# Tuning a minibinder against an aspartate/glutamate racemase family protein

The binder covers a surface of helices and a short strand on an aspartate/glutamate racemase family protein from Gammaproteobacteria. The binder's own first strand lies along the target's, with its helices on either side. All structures and outcomes here are computed, and none is measured.

Target sequence: MKKLGLLGGMSWESTVSYYQAINRGINTRLGGLHSAPLIISSVDFAHIERLQHKGEWDKTADILIREAKYLEAA

Starting binder, 87 residues: SSVADVVRRLLTGNAPDDPEERREWQRGLPVTVMLVAGDELVIVHRAPLLRAHVSIDGEERTIPLASASEFRDVAIRVLLEFLDRIV

The predicted pose of the binder on its target:
């Protein structure tokens, strides 16, 4: 199974739920002690929220795309 | 890259037609983006839309939400569906 990348931090509380769901989902399917091989990029929500509040959606996209490319390259 | 195009399209597309909703949509309503395995799974929710926008291997679909608070449960359901494809 290839390593997964999870882009989160919007919010970190929700990201915890996604992390749990991925690991539990992998374990249910593979059994034993299997878990998800995973890298998480958790952005600073204050930065994202500020851009969202100002309507700077292209800048928000640029940040998230950069993080997604880092995860893809890992 | 297709990941860049998918993220930008899902994040900035689907603006509401109503001018008042569009203004609120632009002014800082919460957005959630989740990516798993690069562009193989992208999930975006942008209030006030009662819709989650999903791309799995470039195939896009829109999932209706009963409320904005339903998004996390829907995202988890899509995640589990995606895991069936890769396990």
């Amino acid at each position: 199974m290839k390593k997964l990348g999870l882009l989160g931090g919007m919010s970190w509380e929700s990201t915890v739920s996604y992390y749990q769901a991925i690991n539990r989902g992998i374990n249910t399917r593979l059994g034993g002690l299997h878990s998800a091989p995973l890298i998480i990029s958790s952005v600073d929500f204050a930065h994202i929220e500020r851009l969202q509040h100002k309507g700077e959606w292209d800048k928000t996209a640029d940040i998230l795309i950069r993080e997604a490319k880092y995860l893809e390259a890992a | 890259s297709s990941v860049a195009d998918v993220v930008r399209r899902l994040l900035t597309g689907n603006a509401p037609d109503d001018p008042e909703e569009r203004r609120e949509w632009q002014r800082g309503l919460p957005v959630t983006v989740m990516l798993v395995a690069g562009d193989e799974l992208v999930i975006v929710h942008r209030a006030p839309l009662l819709r989650a926008h999903v791309s799995i291997d470039g195939e896009e679909r829109t999932i209706p939400l009963a409320s904005a608070s339903e998004f996390r449960d829907v995202a988890i359901r899509v995640l589990l569906e995606f895991l069936d494809r890769i396990v």

Each design alters the incumbent, the best binder so far. Changes come in pairs, so explanations are inferences.

## 1. A4G + I86V

Introducing A4G + I86V is predicted to leave binding intact. In the binder's first helix, Gly4 only grazes target Ile65, which alanine rested against. In the third, Val86 keeps target Met1 but loses Leu4. Both trimmed contacts seem dispensable, and the start remains the incumbent.

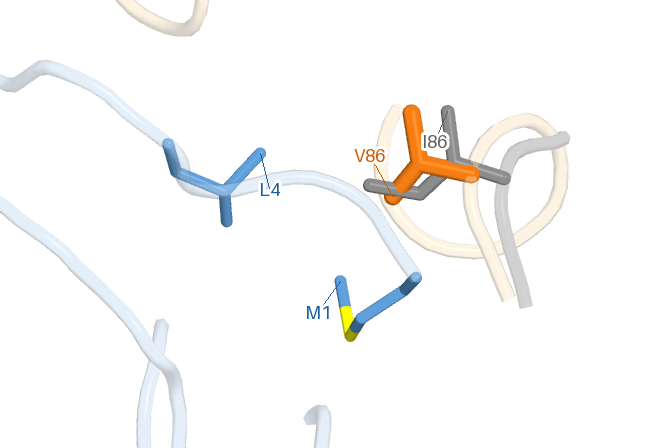
I86V beside target Met1 and Leu4, with the old side chain gray, the new one orange and target residues blue. Here and below, any dashes link polar atoms that lie close in one sampled model; the text counts only contacts that most of the models share.

## 2. S1F + D39E

Here's what S1F + D39E does in the model: it lowers affinity. Neither loop position holds the target before or after. Binder Glu40 now sits near target Glu72, so repulsion may contribute.

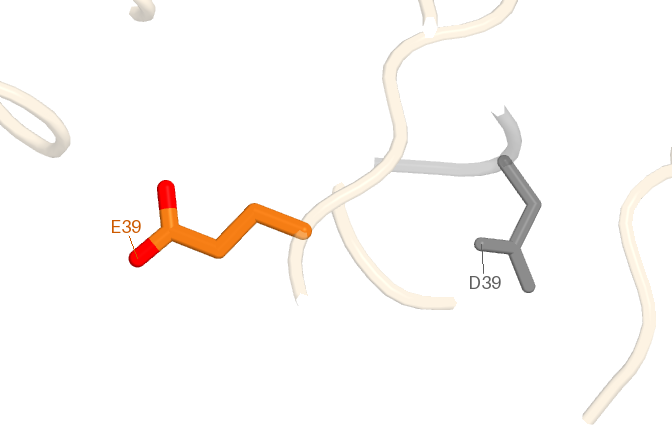
D39E, with the old binder laid onto the new pose and no target residue close enough to draw.

## 3. P30Q + L79F

P30Q + L79F appears inconsequential for predicted binding. Loop position 30 skims target Gln52 either way. In the third helix, Phe79 gives up leucine's contacts with target Tyr18 and Ile22, surprisingly without a net cost. The incumbent stays.

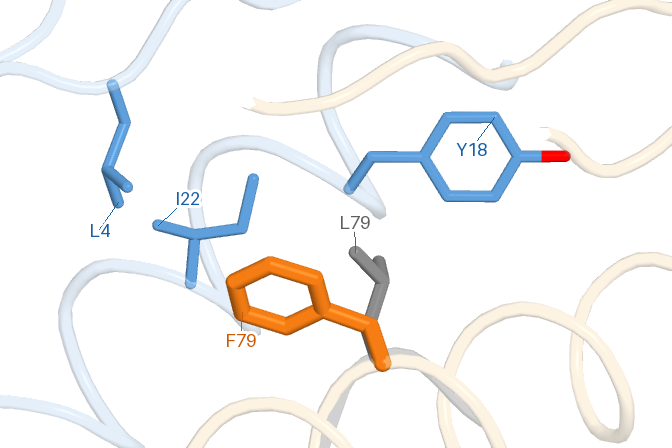
L79F with target Leu4, Tyr18 and Ile22.

## 4. I76F + D84I

I'd call I76F + D84I a heavy loser for predicted binding. Binder Ile76 fitted against target Tyr18 and Ala21, while Asp84, in the same helix, formed a salt bridge with target Arg29. The variant cannot be placed reliably. An aromatic ring may crowd the first site, and isoleucine cannot pair with a charge at the second.

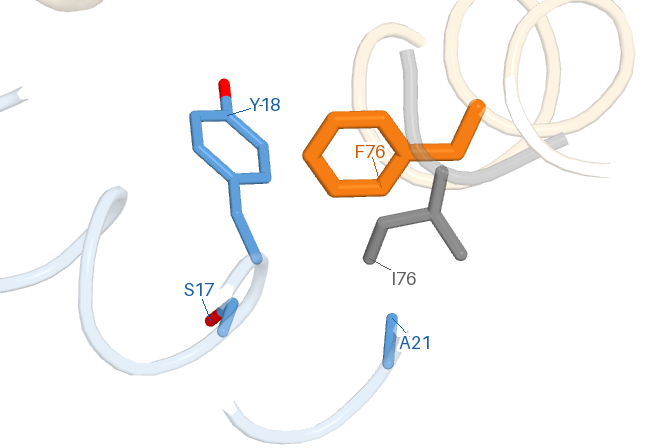
I76F laid onto the earlier design's pose, with target Ser17, Tyr18 and Ala21.

## 5. R46I + I86T

Introducing R46I + I86T is expected to lower binding. The binder's second strand loses Arg46's contact with target Trp57, and polar Thr86 leaves target Met1 and Leu4. Binder Ala75 and Ile76 also slip off target Tyr18, suggesting that the third helix sits less well despite new contacts elsewhere.

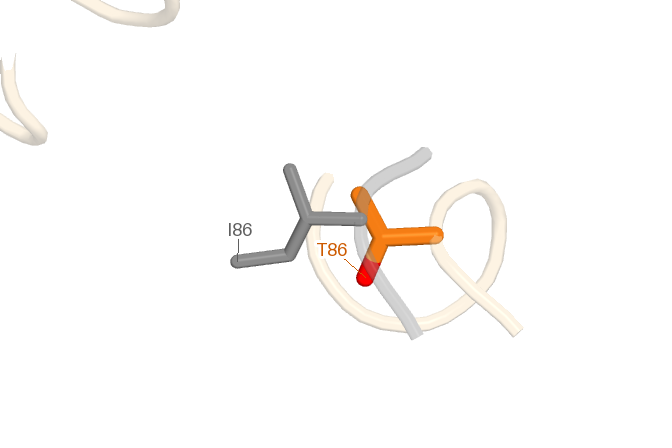
I86T, with the old binder laid onto the new pose and no target residue within drawing range.

## 6. L49G + R72E

Here's what L49G + R72E does: it raises predicted affinity greatly. In the third helix, binder Arg72 lay against target Ser14, Ser17 and Tyr18. Glutamate keeps those neighbors and hydrogen-bonds to both serines, whose hydroxyls suit a carboxylate. Binder Trp25 and Leu29 also gain target Trp57 and Phe45, respectively.

Glu72 is the natural explanation, though Gly49, in a loop without lasting target contact, could help indirectly. This design becomes the incumbent.

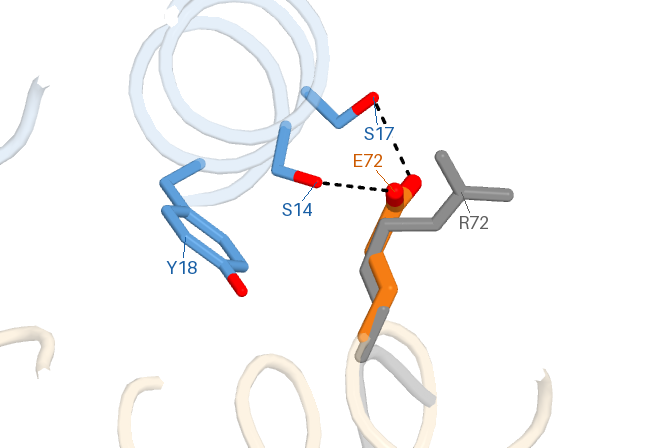
R72E with target Ser14, Ser17 and Tyr18.

## 7. G38N + L83M

G38N + L83M appears strongly detrimental to predicted binding. Asn38 adds loop contact with target Lys2, but neighboring binder Asp39 comes near the like-charged target Glu72. In the third helix, Met83 keeps target Ile26 and Arg29 while losing Gly25. Binder Pro30 also loses its backbone hydrogen bond to target Gln52, so the disturbance seems widespread.

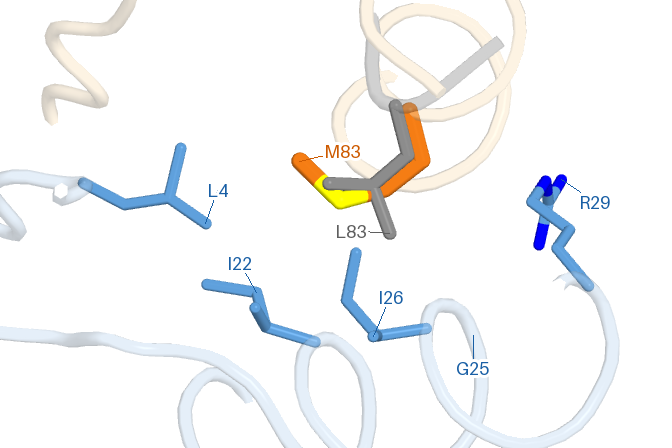
L83M with target Leu4, Ile22, Gly25, Ile26 and Arg29.

## 8. L11F + L83F

I'd call L11F + L83F a major loser in the binding prediction. In the first helix, Phe11 keeps target Thr60 and Leu64 but loses Ala61. Phe83 loses target Arg29, as does the backbone of binder Leu80. Rigid rings may fit these helical surfaces less well than leucines.

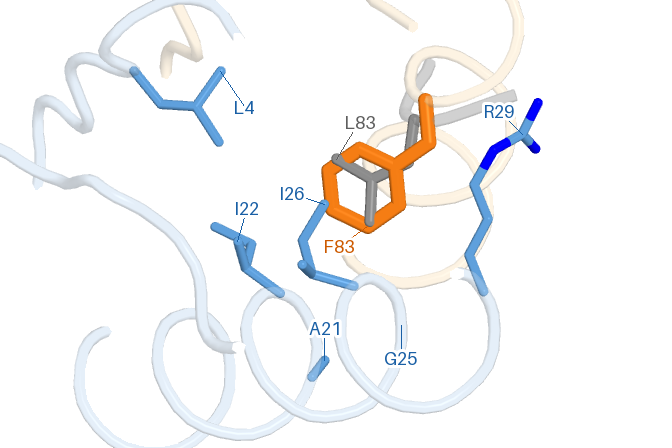
L83F with target Leu4, Ala21, Ile22, Gly25, Ile26 and Arg29.

## 9. L29E + F71R

Introducing L29E + F71R should lower binding, according to the model. Binder Leu29, in a loop, lay against target Phe45 and Glu49, whereas glutamate only brushes Gln52. An acid is a poor match for an aromatic ring beside another acid. In the third helix, Arg71 loses phenylalanine's faint contact with target Tyr18.

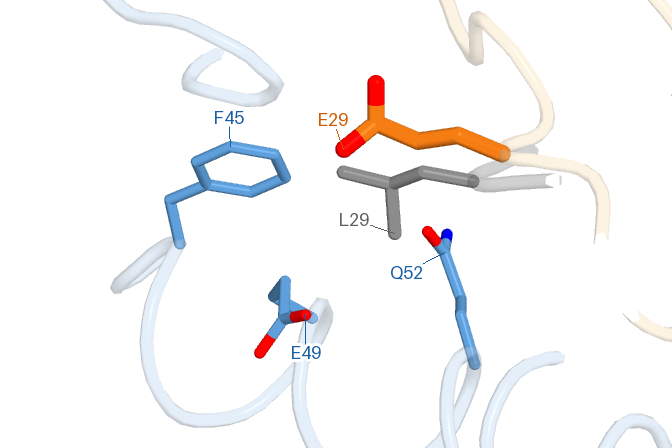
L29E with target Phe45, Glu49 and Gln52.

## 10. A37G + F71H

Here's what A37G + F71H does to computed affinity: it lowers it sharply. Position 37, in the first strand, and position 71 meet the target only lightly before and after, so their contacts explain little. Glycine may loosen the strand, or Phe71 may support the binder's fold. Farther away, binder Leu29 loses target Phe45.

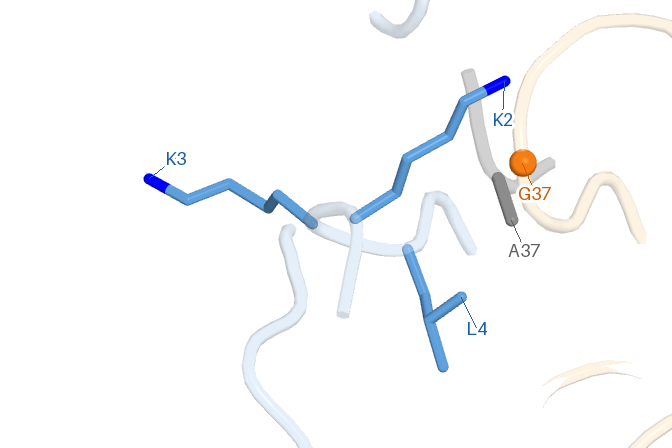
A37G with target Lys2, Lys3 and Leu4.

## 11. T12S + G38Y

T12S + G38Y appears detrimental to modelled binding. In the first helix, Ser12 trades contact with target Trp57 for a hydrogen bond to Asp58. Tyr38 reaches target Met1 and Lys2, bonding to the latter's backbone. These gains may not repay binder Val31 losing target Phe45 and binder Val36 losing target Leu71.

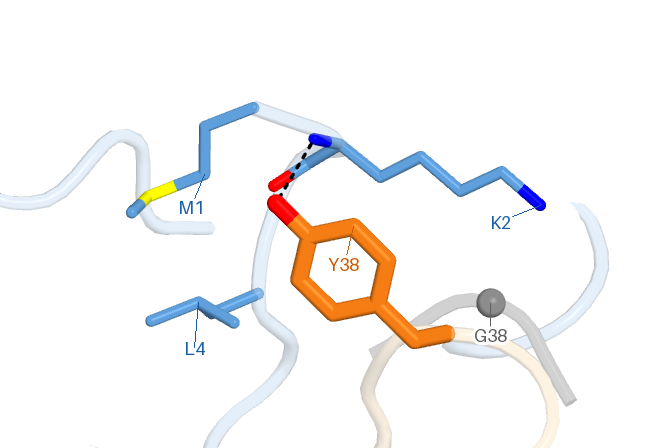
G38Y with target Met1, Lys2 and Leu4.

## 12. R8W + L35F

I'd call R8W + L35F a loser by a wide margin for predicted binding. From the first helix, binder Arg8 formed salt bridges with target Asp58 and Asp62. Tryptophan lies against target Trp57, Asp58 and Ala61 but cannot balance the acids' charge. In the first strand, Phe35 keeps target Ile22 and loses Leu6. Either loss could matter.

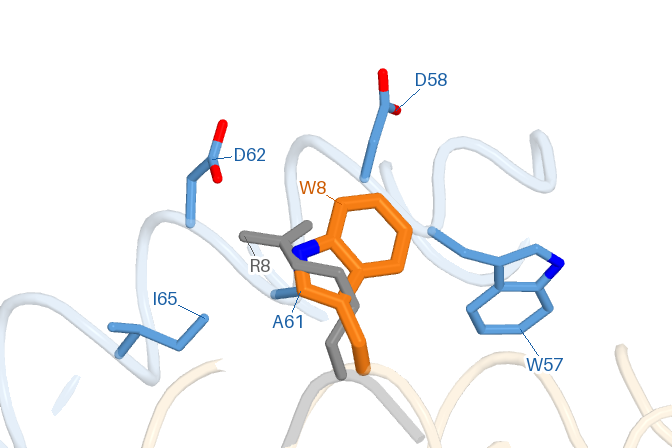
R8W with target Trp57, Asp58, Ala61, Asp62 and Ile65.

## 13. V7L + L41S

Introducing V7L + L41S is predicted to raise binding. Leu7 meets target Ile65 as valine did, and its first-helix neighbors gain contacts: Val3 with target Glu72, Arg8 with Ile65 and Thr12 with Asp58. Leucine's longer reach and greater helix preference may seat this helix better. Position 41, in the second strand, has no persistent target contact either way. This is the new incumbent.

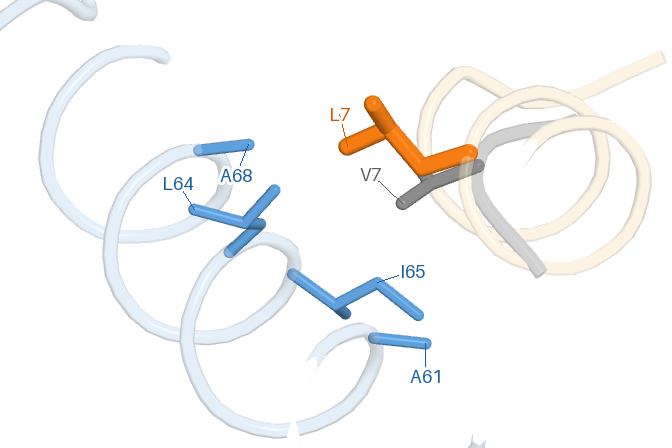
V7L with target Ala61, Leu64, Ile65 and Ala68.

## 14. Q26M + L83V

Here's what Q26M + L83V does: it keeps predicted affinity about the same. In the second helix, Met26 retains target Trp57 and adds Gln52. The shorter Val83 only skims target Gly25, Ile26 and Arg29, which leucine contacted firmly. Gain and loss may cancel, and the incumbent stays.

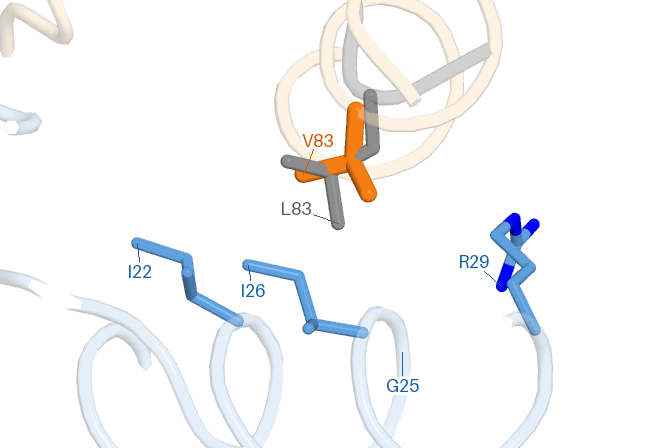
L83V with target Ile22, Gly25, Ile26 and Arg29.

## 15. W25I + V31S

W25I + V31S appears beneficial to predicted binding. In the second helix, Ile25 keeps tryptophan's contact with target Trp57 and adds a backbone hydrogen bond to Gln52. Loop residue Ser31 largely gives up valine's contacts with target Met10 and Phe45. Smaller side chains may let the region resettle, since binder Asn14 now bonds to target Trp57 and binder Gln26 to the backbone of target His53. This design takes over as incumbent.

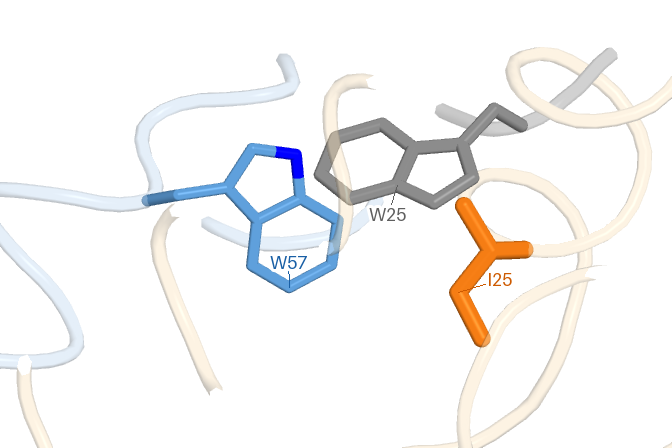
W25I beside target Trp57, with the old binder laid onto the new pose.

## 16. Q26S + I86P

I'd call Q26S + I86P a loser for expected binding. Ser26 still touches target His53 but loses the hydrogen bond and the Gly55 contact, probably for lack of reach. The bonds that binder Asn14 and Ile25 gained disappear too. Pro86 leaves target Leu4 and may disturb the end of its helix.

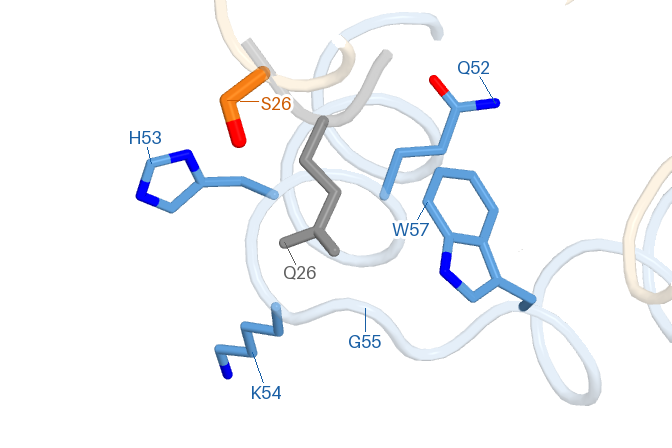
Q26S with target Gln52, His53, Lys54, Gly55 and Trp57.

## What this target wants

The best binder is design 15, carrying V7L + W25I + V31S + L41S + L49G + R72E. Its modelled interface is confident, and it is predicted to bind far better than the start.

Final sequence: SSVADVLRRLLTGNAPDDPEERREIQRGLPSTVMLVAGDESVIVHRAPGLRAHVSIDGEERTIPLASASEFEDVAIRVLLEFLDRIV

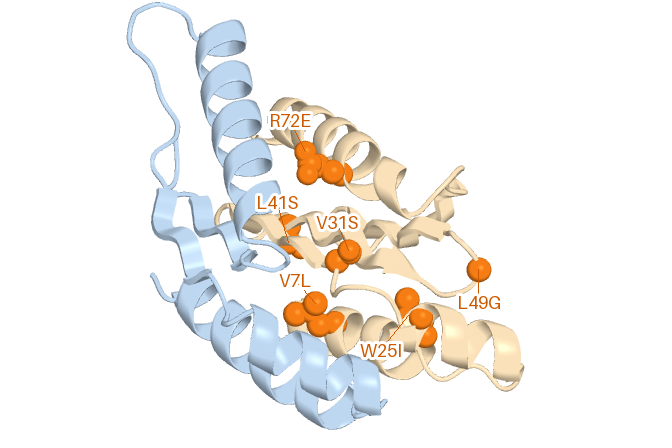
The final complex, with the target pale blue, the binder pale orange and side chains that differ from the start as orange spheres.

Along the first helix, the predictions favor leucines at 7 and 11 against the target surface around Leu64, and arginine at 8 facing target Asp58 and Asp62. Near target Gln52, His53 and Trp57, they favor binder Ile25 and a long side chain at 26, with nonpolar Leu29 against target Phe45. Binder Met34 and Val36 pair through their backbones with target Leu7 and Gly5, while Leu35 covers target Leu6 and Ile22.

Along the third helix, they favor Glu72 for target Ser14 and Ser17, Ile76 for target Tyr18 and Ala21, and Asp84 for target Arg29. Leucine or valine suits binder positions 83, and isoleucine or valine suits 86.

They disfavor designs with aromatic rings at binder positions 8, 11, 35, 76 or 83, an acid at 29, or replacements for Gly38 or Phe71. Because every change came with a partner, these are leads to test singly.